The target was a SnoaL-like polyketide cyclase from Actinomycetes.

Target sequence: MATEGQMNVPRRYRATGPHETRQLIAKIRTAFPDAKFALQQRIEDDKGGVAFVWSVRGTHSGEVDGYSPTGAPATMTIVTSAITAPSGAR

Starting nanobody: EVQLVESGGGLVQPGGSLTLSCAASGFTFSDFPLAWYRQAPGKKRELVAGIDTDGDTNYMDSVKGRFTISRDNAKNSVYLQMNSLRAEDTAVYYCAAFGINDGISEYWGQGTLVTVSS

In silico complex, binder last:
């Protein structure tokens, strides 16, 4: 079972719920305005919680957390978690 | 109102082919990664194939080379071409869309049954 490997993502790259997710995505797009998100994994636990593992790629062309842009391509992994089941067809 | 409506499921013999379609409405389709999931009786729902907004694809290992996901943004549709079908592919197949820009949104269709049986 590879669940623990997916959850080794640093806390600053993890978000729980819609508010934290919006904040994380906004920070990523500030640093990487061209960011592209690819869903790598959807993990359901036995209590109905859902985590999403995203691969994010982009060019570091914006300032974030005091770091000047480097102009370098970057790839990172983020984890976002849903608090409740989404609306729609379930 | 967001809707995802799958079609194209049915009964097929081993080695056969099916094309699944999913028609979407109620959101800006081109902004969403799409995926097909499947769930066989007594098993966990599993990712079959995904396609991002740039058209890059990913597949579970057991379907690589046999299944192809594609999207048509003009028709708000995502497709799964399934070739060389096996009994193990029998499942309910679900279309899903995953929005991240406004927080997590995941939308699911009601599913279409694929039965692979001799």
């Amino acid at each position: 079972m590879a669940t623990e490997g997916q959850m080794n993502v640093p806390r600053r790259y993890r978000a729980t719920g819609p508010h934290e997710t919006r904040q994380l995505i906004a920070k990523i797009r500030t640093a990487f305005p061209d960011a592209k998100f690819a869903l790598q994994q959807r993990i359901e636990d036995d209590k109905g919680g859902v985590a999403f593992v995203w691969s994010v790629r982009g060019t570091h062309s914006g300032e974030v957390d005091g770091y000047s842009p480097t102009g370098a391509p970057a790839t990172m992994t983020i984890v976002t978690s849903a608090i409740t089941a989404p609306s729609g067809a379930r | 109102e967001v809707q995802l409506v799958e079609s194209g499921g049915g009964l097929v013999q081993p080695g056969g082919s099916l094309t699944l379609s999913c028609a979407a409405s109620g959101f800006t389709f081109s902004d969403f990664p799409l995926a097909w999931y499947r769930q066989a009786p007594g098993k966990k729902r599993e990712l079959v194939a995904g396609i991002d907004t740039d058209g890059d694809t990913n597949y579970m290992d057991s379907v690589k080379g046999r299944f192809t996901i594609s999207r048509d943004n003009a028709k708000n549709s995502v497709y799964l071409q399934m070739n060389s079908l096996r009994a193990e592919d029998t499942a309910v197949y679900y279309c899903a869309a995953f929005g991240i820009n406004d927080g997590i949104s995941e939308y699911w269709g009601q599913g279409t049954l694929v039965t692979v049986s001799s």

All structures and binding effects here were computed rather than measured, and may be mistaken.

## Trial 1: Position 98

We began with Phe98→Glu in the binder's CDR3 loop, where the ring lay against target Leu39, Arg42 and Phe52. The change was predicted to weaken binding. No reliable pose emerged, but a carboxylate probably suited this largely greasy patch poorly, despite the arginine.

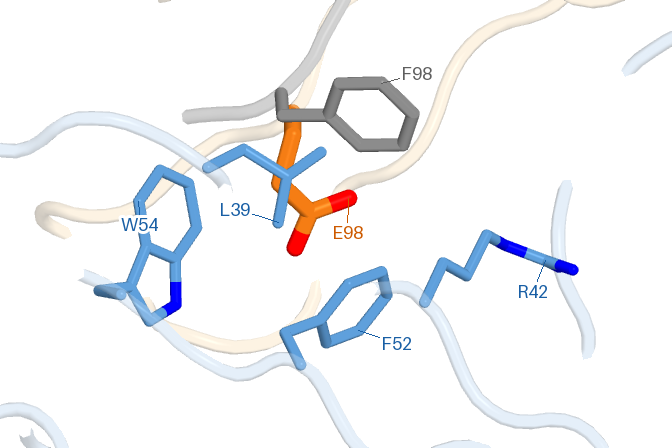
Phe98→Glu beside target Leu39, Arg42, Phe52 and Trp54, with the old side chain gray, the new orange and target residues blue. Only one of the repeated predictions is pictured each time, with dashes for its possible hydrogen bonds; the text counts only contacts that most of the models share.

## Trial 2: Position 58

Asn58→Lys changed a CDR2 residue with no lasting target contact. It came out ahead in the prediction and became the working design. Lysine hydrogen-bonded to the backbone of target Gln40, presumably helped by its longer reach.

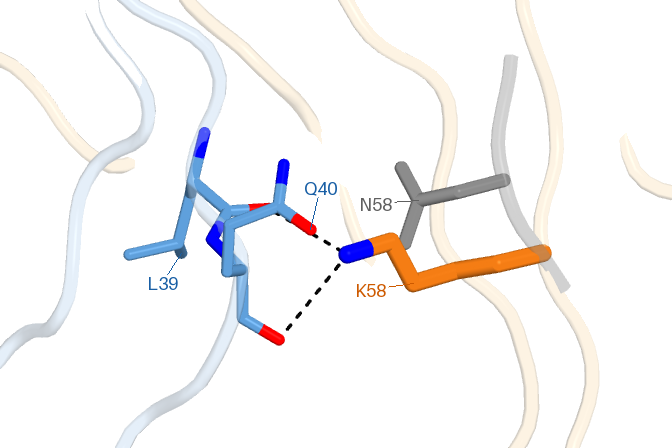
Asn58→Lys near target Leu39 and Gln40.

## Trial 3: Positions 99 and 104

Next came Gly99→Ala/Ile104→Val in CDR3. The glycine grazed target Trp54, while the isoleucine rested on target Phe52, Thr80 and Ser81. The modelled interface improved greatly, and both changes were kept.

Alanine still only grazed Trp54, and valine had no steady partner. But the binder shifted. Its Asn101 lost a hydrogen bond to target Arg29, while its Asp31 gained salt bridges to target Arg29 and Lys36 and a backbone-to-backbone hydrogen bond with target Phe37. The benefit may have come from this reseating, though neither change was tested alone.

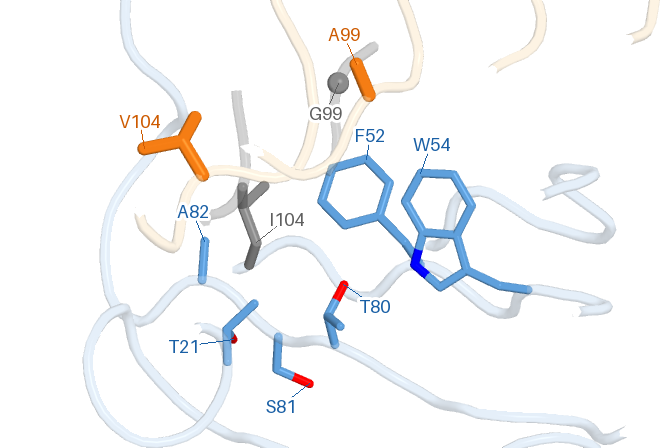
Gly99→Ala/Ile104→Val near target Phe52, Trp54, Thr80 and Ser81.

## Trial 4: Positions 30 and 100

Ser30→Tyr/Ile100→Leu replaced a CDR1 serine brushing target Lys36 and a CDR3 isoleucine nestled against target Ile25, Phe37 and Trp54. The variant was predicted to bind far worse. Leucine kept those hydrophobic partners, tyrosine found no stable contact, and binder Asp31 lost its bonds to Lys36 and Phe37. Either change might have unsettled CDR1.

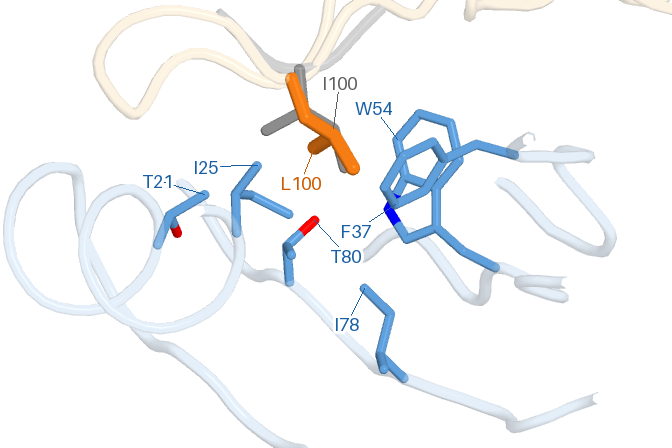
Ile100→Leu among target Ile25, Phe37 and Trp54.

## Trial 5: Positions 33 and 53

In Pro33→Phe/Thr53→Glu, the CDR1 proline had lightly touched target Phe37 and Leu39, and the CDR2 threonine had leaned on target Lys36 and hydrogen-bonded to Arg57. The predicted effect was strongly negative. Phenylalanine packed against target Ala38 and Leu39, while glutamate kept only the Lys36 contact. The binder moved, and its new contacts apparently could not compensate for losing the bonds of Asp31 and Thr53.

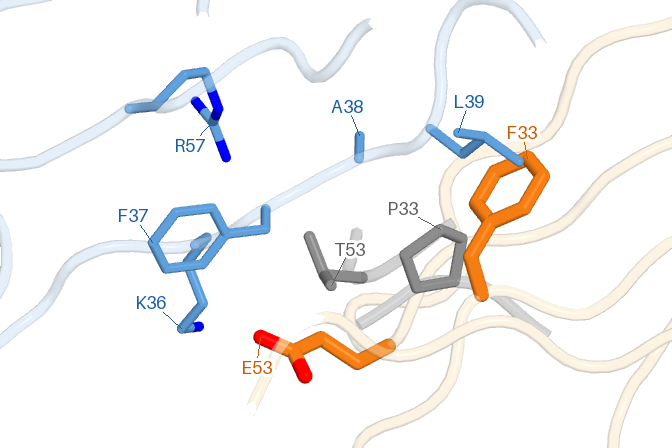
Pro33→Phe/Thr53→Glu beside target Lys36, Ala38, Leu39 and Arg57.

## Trial 6: Positions 99, 100 and 106

Ala99→Trp/Ile100→Trp/Glu106→Asp altered the alanine near target Trp54, the isoleucine on target Ile25, Phe37 and Trp54, and a glutamate that salt-bridged target Arg42 and touched Phe52 and Pro86. It fell far behind in the prediction, without a dependable pose. Two tryptophans may have crowded the site, or the shorter acid may have missed Arg42.

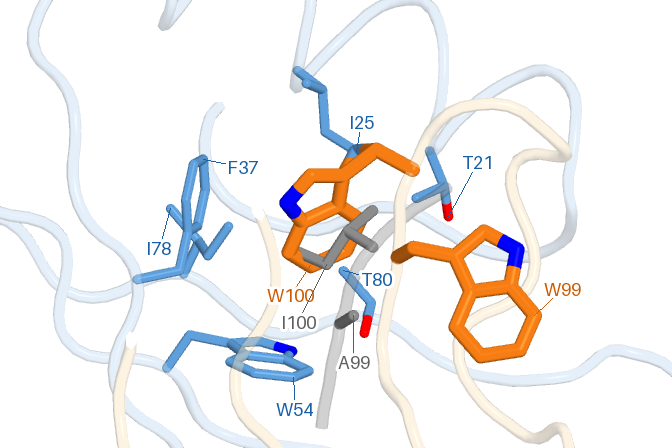
Ala99→Trp/Ile100→Trp near target Ile25, Phe37 and Trp54.

## Trial 7: Positions 31, 102 and 106

Asp31→Gly/Asp102→Asn/Glu106→Asp changed three binder acids, paired respectively with target Arg29 and Lys36, with Arg22, and with Arg42. Together the changes were predicted to weaken binding sharply. The binder could not be placed with confidence. Removing two negative charges and shortening a third side chain plausibly spoiled the match to this basic surface.

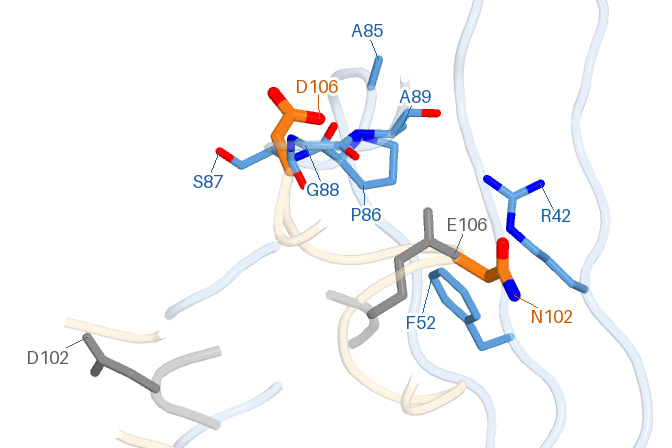
Asp102→Asn/Glu106→Asp laid onto the earlier pose, with target Arg42, Phe52 and Pro86.

## Trial 8: Position 101

Asn101→Asp put a charge on a CDR3 residue that now lacked a steady partner. The modelled interface deteriorated. The aspartate did form a salt bridge with target Arg29, but binder Asp31 and Phe32 lost contacts with target Phe37, and binder Asp102 lost its salt bridge to target Arg22. In this setting, the new ion pair seemingly cost more than it returned.

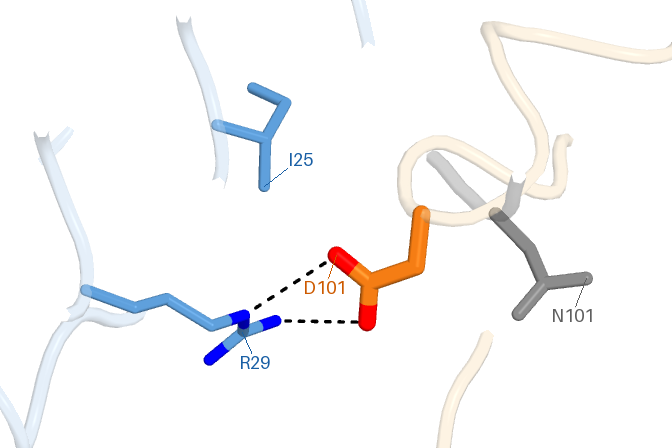
Asn101→Asp beside target Ile25 and Arg29.

## Trial 9: Positions 103 and 106

Gly103→Met/Glu106→Arg replaced a glycine skimming target Pro18, Thr21 and Arg22, and the acid paired with target Arg42. This design was predicted to bind much worse. No trustworthy pose was available to explain why, although repulsion between arginines and crowding by methionine were both plausible.

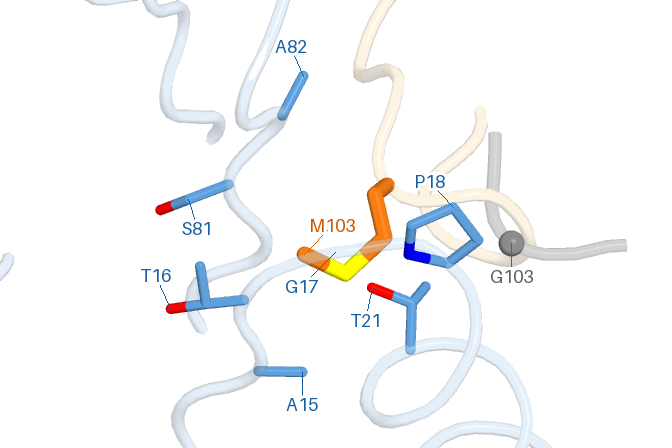
Gly103→Met laid onto the earlier pose, near target Gly17, Pro18 and Thr21.

## Trial 10: Positions 33 and 54

Pro33→Val/Asp54→Glu changed the proline bordering target Phe37 and Leu39 and a CDR2 acid bridging to target Arg57. The predicted effect was heavily negative. Neither replacement held a contact, and the binder shifted, gaining packing through Val104 but losing the Asp31 bonds. Keeping the charge at position 54 did not keep the salt bridge, perhaps because geometry mattered too.

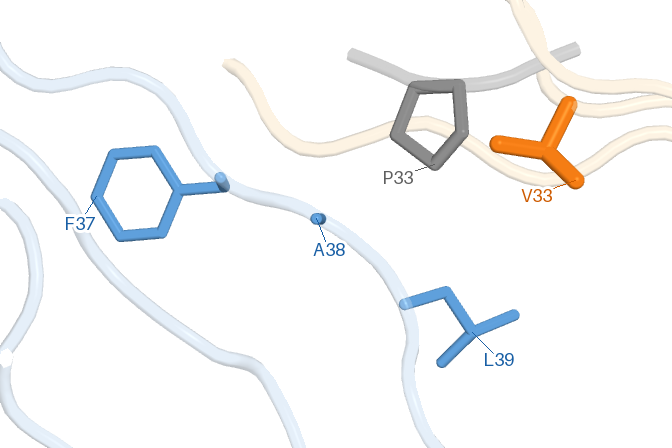
Pro33→Val near target Phe37, Ala38 and Leu39.

## Trial 11: Positions 54, 98 and 105

Asp54→Ser/Phe98→Val/Ser105→Glu replaced the partner of target Arg57, the ring on target Leu39, Arg42, Phe52 and Trp54, and a serine touching target Phe52 and hydrogen-bonding to Thr80. The modelled interface deteriorated markedly. Valine reached only Phe52 and Trp54, the other two disengaged, and the shifted binder lost its Asp31 bonds. Several losses probably added up.

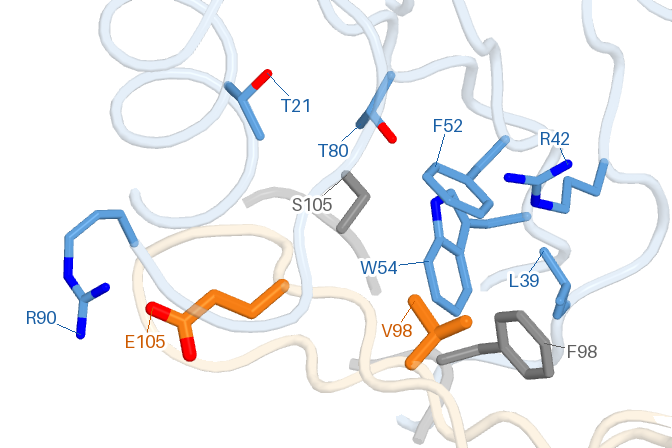
Phe98→Val/Ser105→Glu with target Leu39, Phe52, Trp54 and Thr80.

## Trial 12: Position 98

Phe98→Tyr added a hydroxyl to that same ring on target Leu39, Arg42, Phe52 and Trp54. It came out behind in the prediction. Tyrosine kept the hydrophobic partners but left Arg42, and the binder moved, trading its Asp31 bonds for other contacts. Like the glutamate in trial 1, this suggested that polar groups fitted poorly here.

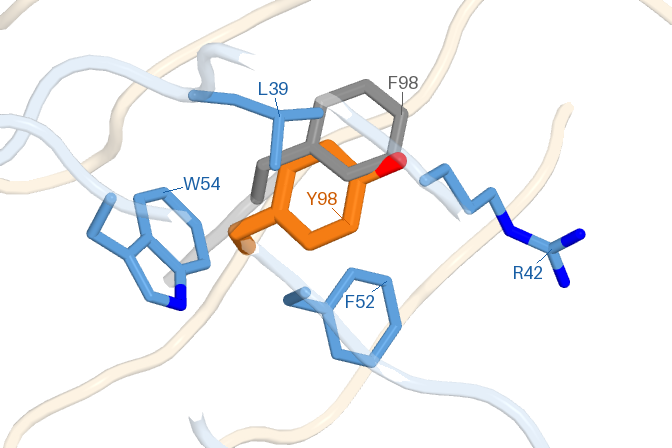
Phe98→Tyr among target Leu39, Arg42, Phe52 and Trp54.

## Trial 13: Positions 33, 103 and 105

Pro33→Tyr/Gly103→Tyr/Ser105→Lys enlarged two residues with glancing contacts, near target Leu39 and Arg22 respectively, and the serine bonded to target Thr80. The combination was predicted to weaken binding. The tyrosines settled against Leu39 and Arg22, but lysine found no partner and the binder shifted away from its Asp31 bonds. Added packing apparently did not repay the lost polar contacts.

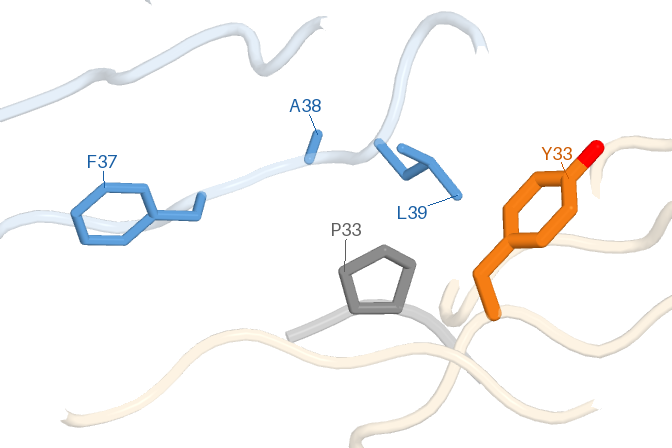
Pro33→Tyr beside target Phe37, Ala38 and Leu39.

## Trial 14: Positions 53 and 106

Thr53→Val/Glu106→Lys replaced the hydroxyl bonded to target Arg57 and the acid paired with target Arg42. The variant was predicted to bind far worse. Valine could not make the hydrogen bond, and lysine, though still against target Phe52, put a positive charge beside Arg42. That repulsion likely contributed, consistent with trial 9.

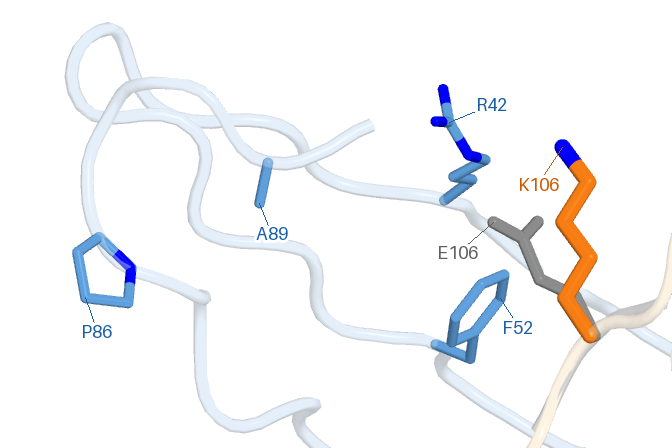
Glu106→Lys near target Arg42, Phe52 and Pro86.

## Trial 15: Positions 31, 33 and 101

Asp31→Asn/Pro33→Asp/Asn101→Asp changed the acid holding target Arg29, Lys36 and Phe37, the proline brushing target Phe37 and Leu39, and the unengaged asparagine. The predicted effect was positive, and this became the working design.

In a shifted pose, binder Asn31 made no steady contact, but Asp33 hydrogen-bonded to the backbone of target Leu39. Binder Asp101 took over target Arg29, and binder Thr53 and Asp54 engaged target Lys36. Why might Asn101→Asp fit here, having fallen behind alone? Perhaps it no longer competed with Asp31 for Arg29, although no single change could be credited.

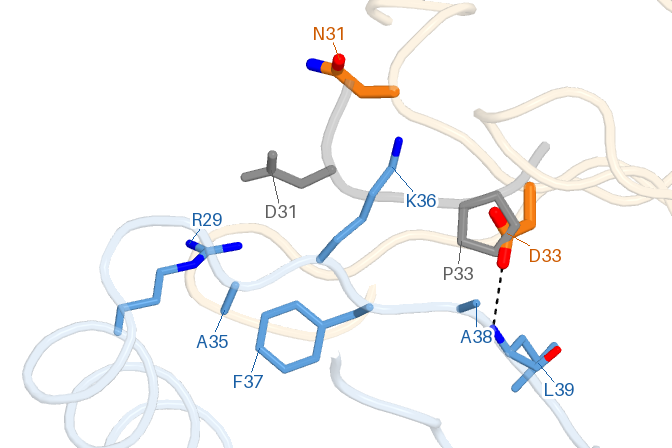
Asp31→Asn/Pro33→Asp near target Arg29, Lys36, Phe37 and Leu39.

## Trial 16: Positions 33, 98 and 99

Asp33→Glu/Phe98→Tyr/Ala99→Leu altered the acid bonded to target Leu39, the ring on target Leu39, Arg42 and Phe52, and the alanine grazing target Trp54. It came out far behind in the prediction. Glutamate kept the backbone bond, but tyrosine again left Arg42 and leucine found no stable contact. Hydrogen bonds to target Lys36 and Arg29 also disappeared, possibly because the added bulk disturbed the loops.

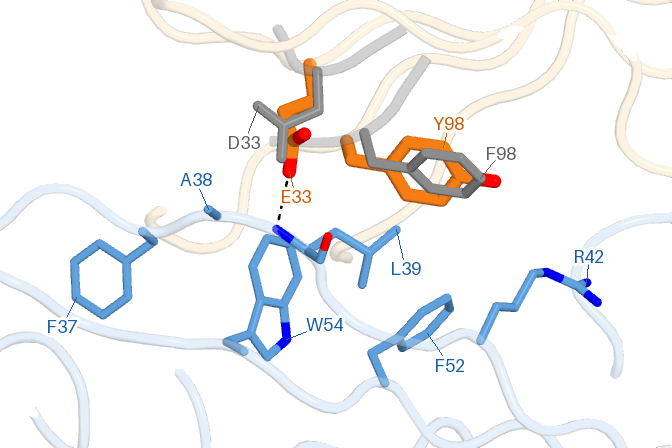
Asp33→Glu/Phe98→Tyr with target Ala38, Leu39, Arg42 and Phe52.

## What the predictions favored

The best design came from trial 15 and carried Asp31→Asn/Pro33→Asp/Asn58→Lys/Gly99→Ala/Asn101→Asp/Ile104→Val. It was predicted to bind far better than the starting nanobody, with moderate confidence in the modelled interface.

Final sequence: EVQLVESGGGLVQPGGSLTLSCAASGFTFSNFDLAWYRQAPGKKRELVAGIDTDGDTKYMDSVKGRFTISRDNAKNSVYLQMNSLRAEDTAVYYCAAFAIDDGVSEYWGQGTLVTVSS

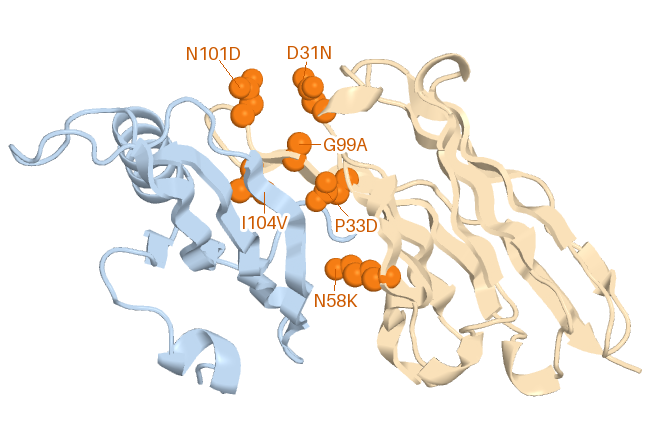
The whole final complex, with the target pale blue, the binder pale orange and side chains differing from the start as orange spheres.

The predictions favored a hydrophobic CDR3 center, with binder Phe98, Ile100 and Val104 covering target Ile25, Phe37, Leu39, Phe52 and Trp54, and a small residue at 99. Around it they favored acids facing the target's basic residues: Asp54 toward Lys36 and Arg57, Asp101 toward Arg29, and Glu106 toward Arg42. Binder Asp33 and Lys58 added hydrogen bonds to the target's strand backbone at Leu39 and Gln40, and Thr53 offered a hydroxyl to Lys36.

They disfavored polar replacements for Phe98 and an acid at 101 while Asp31 remained. On the weaker evidence of combined changes, they also disfavored bulk at 99 or 103 and positive charge at 106. Above all, they discouraged gaining local packing at the expense of the surrounding salt bridges and hydrogen bonds.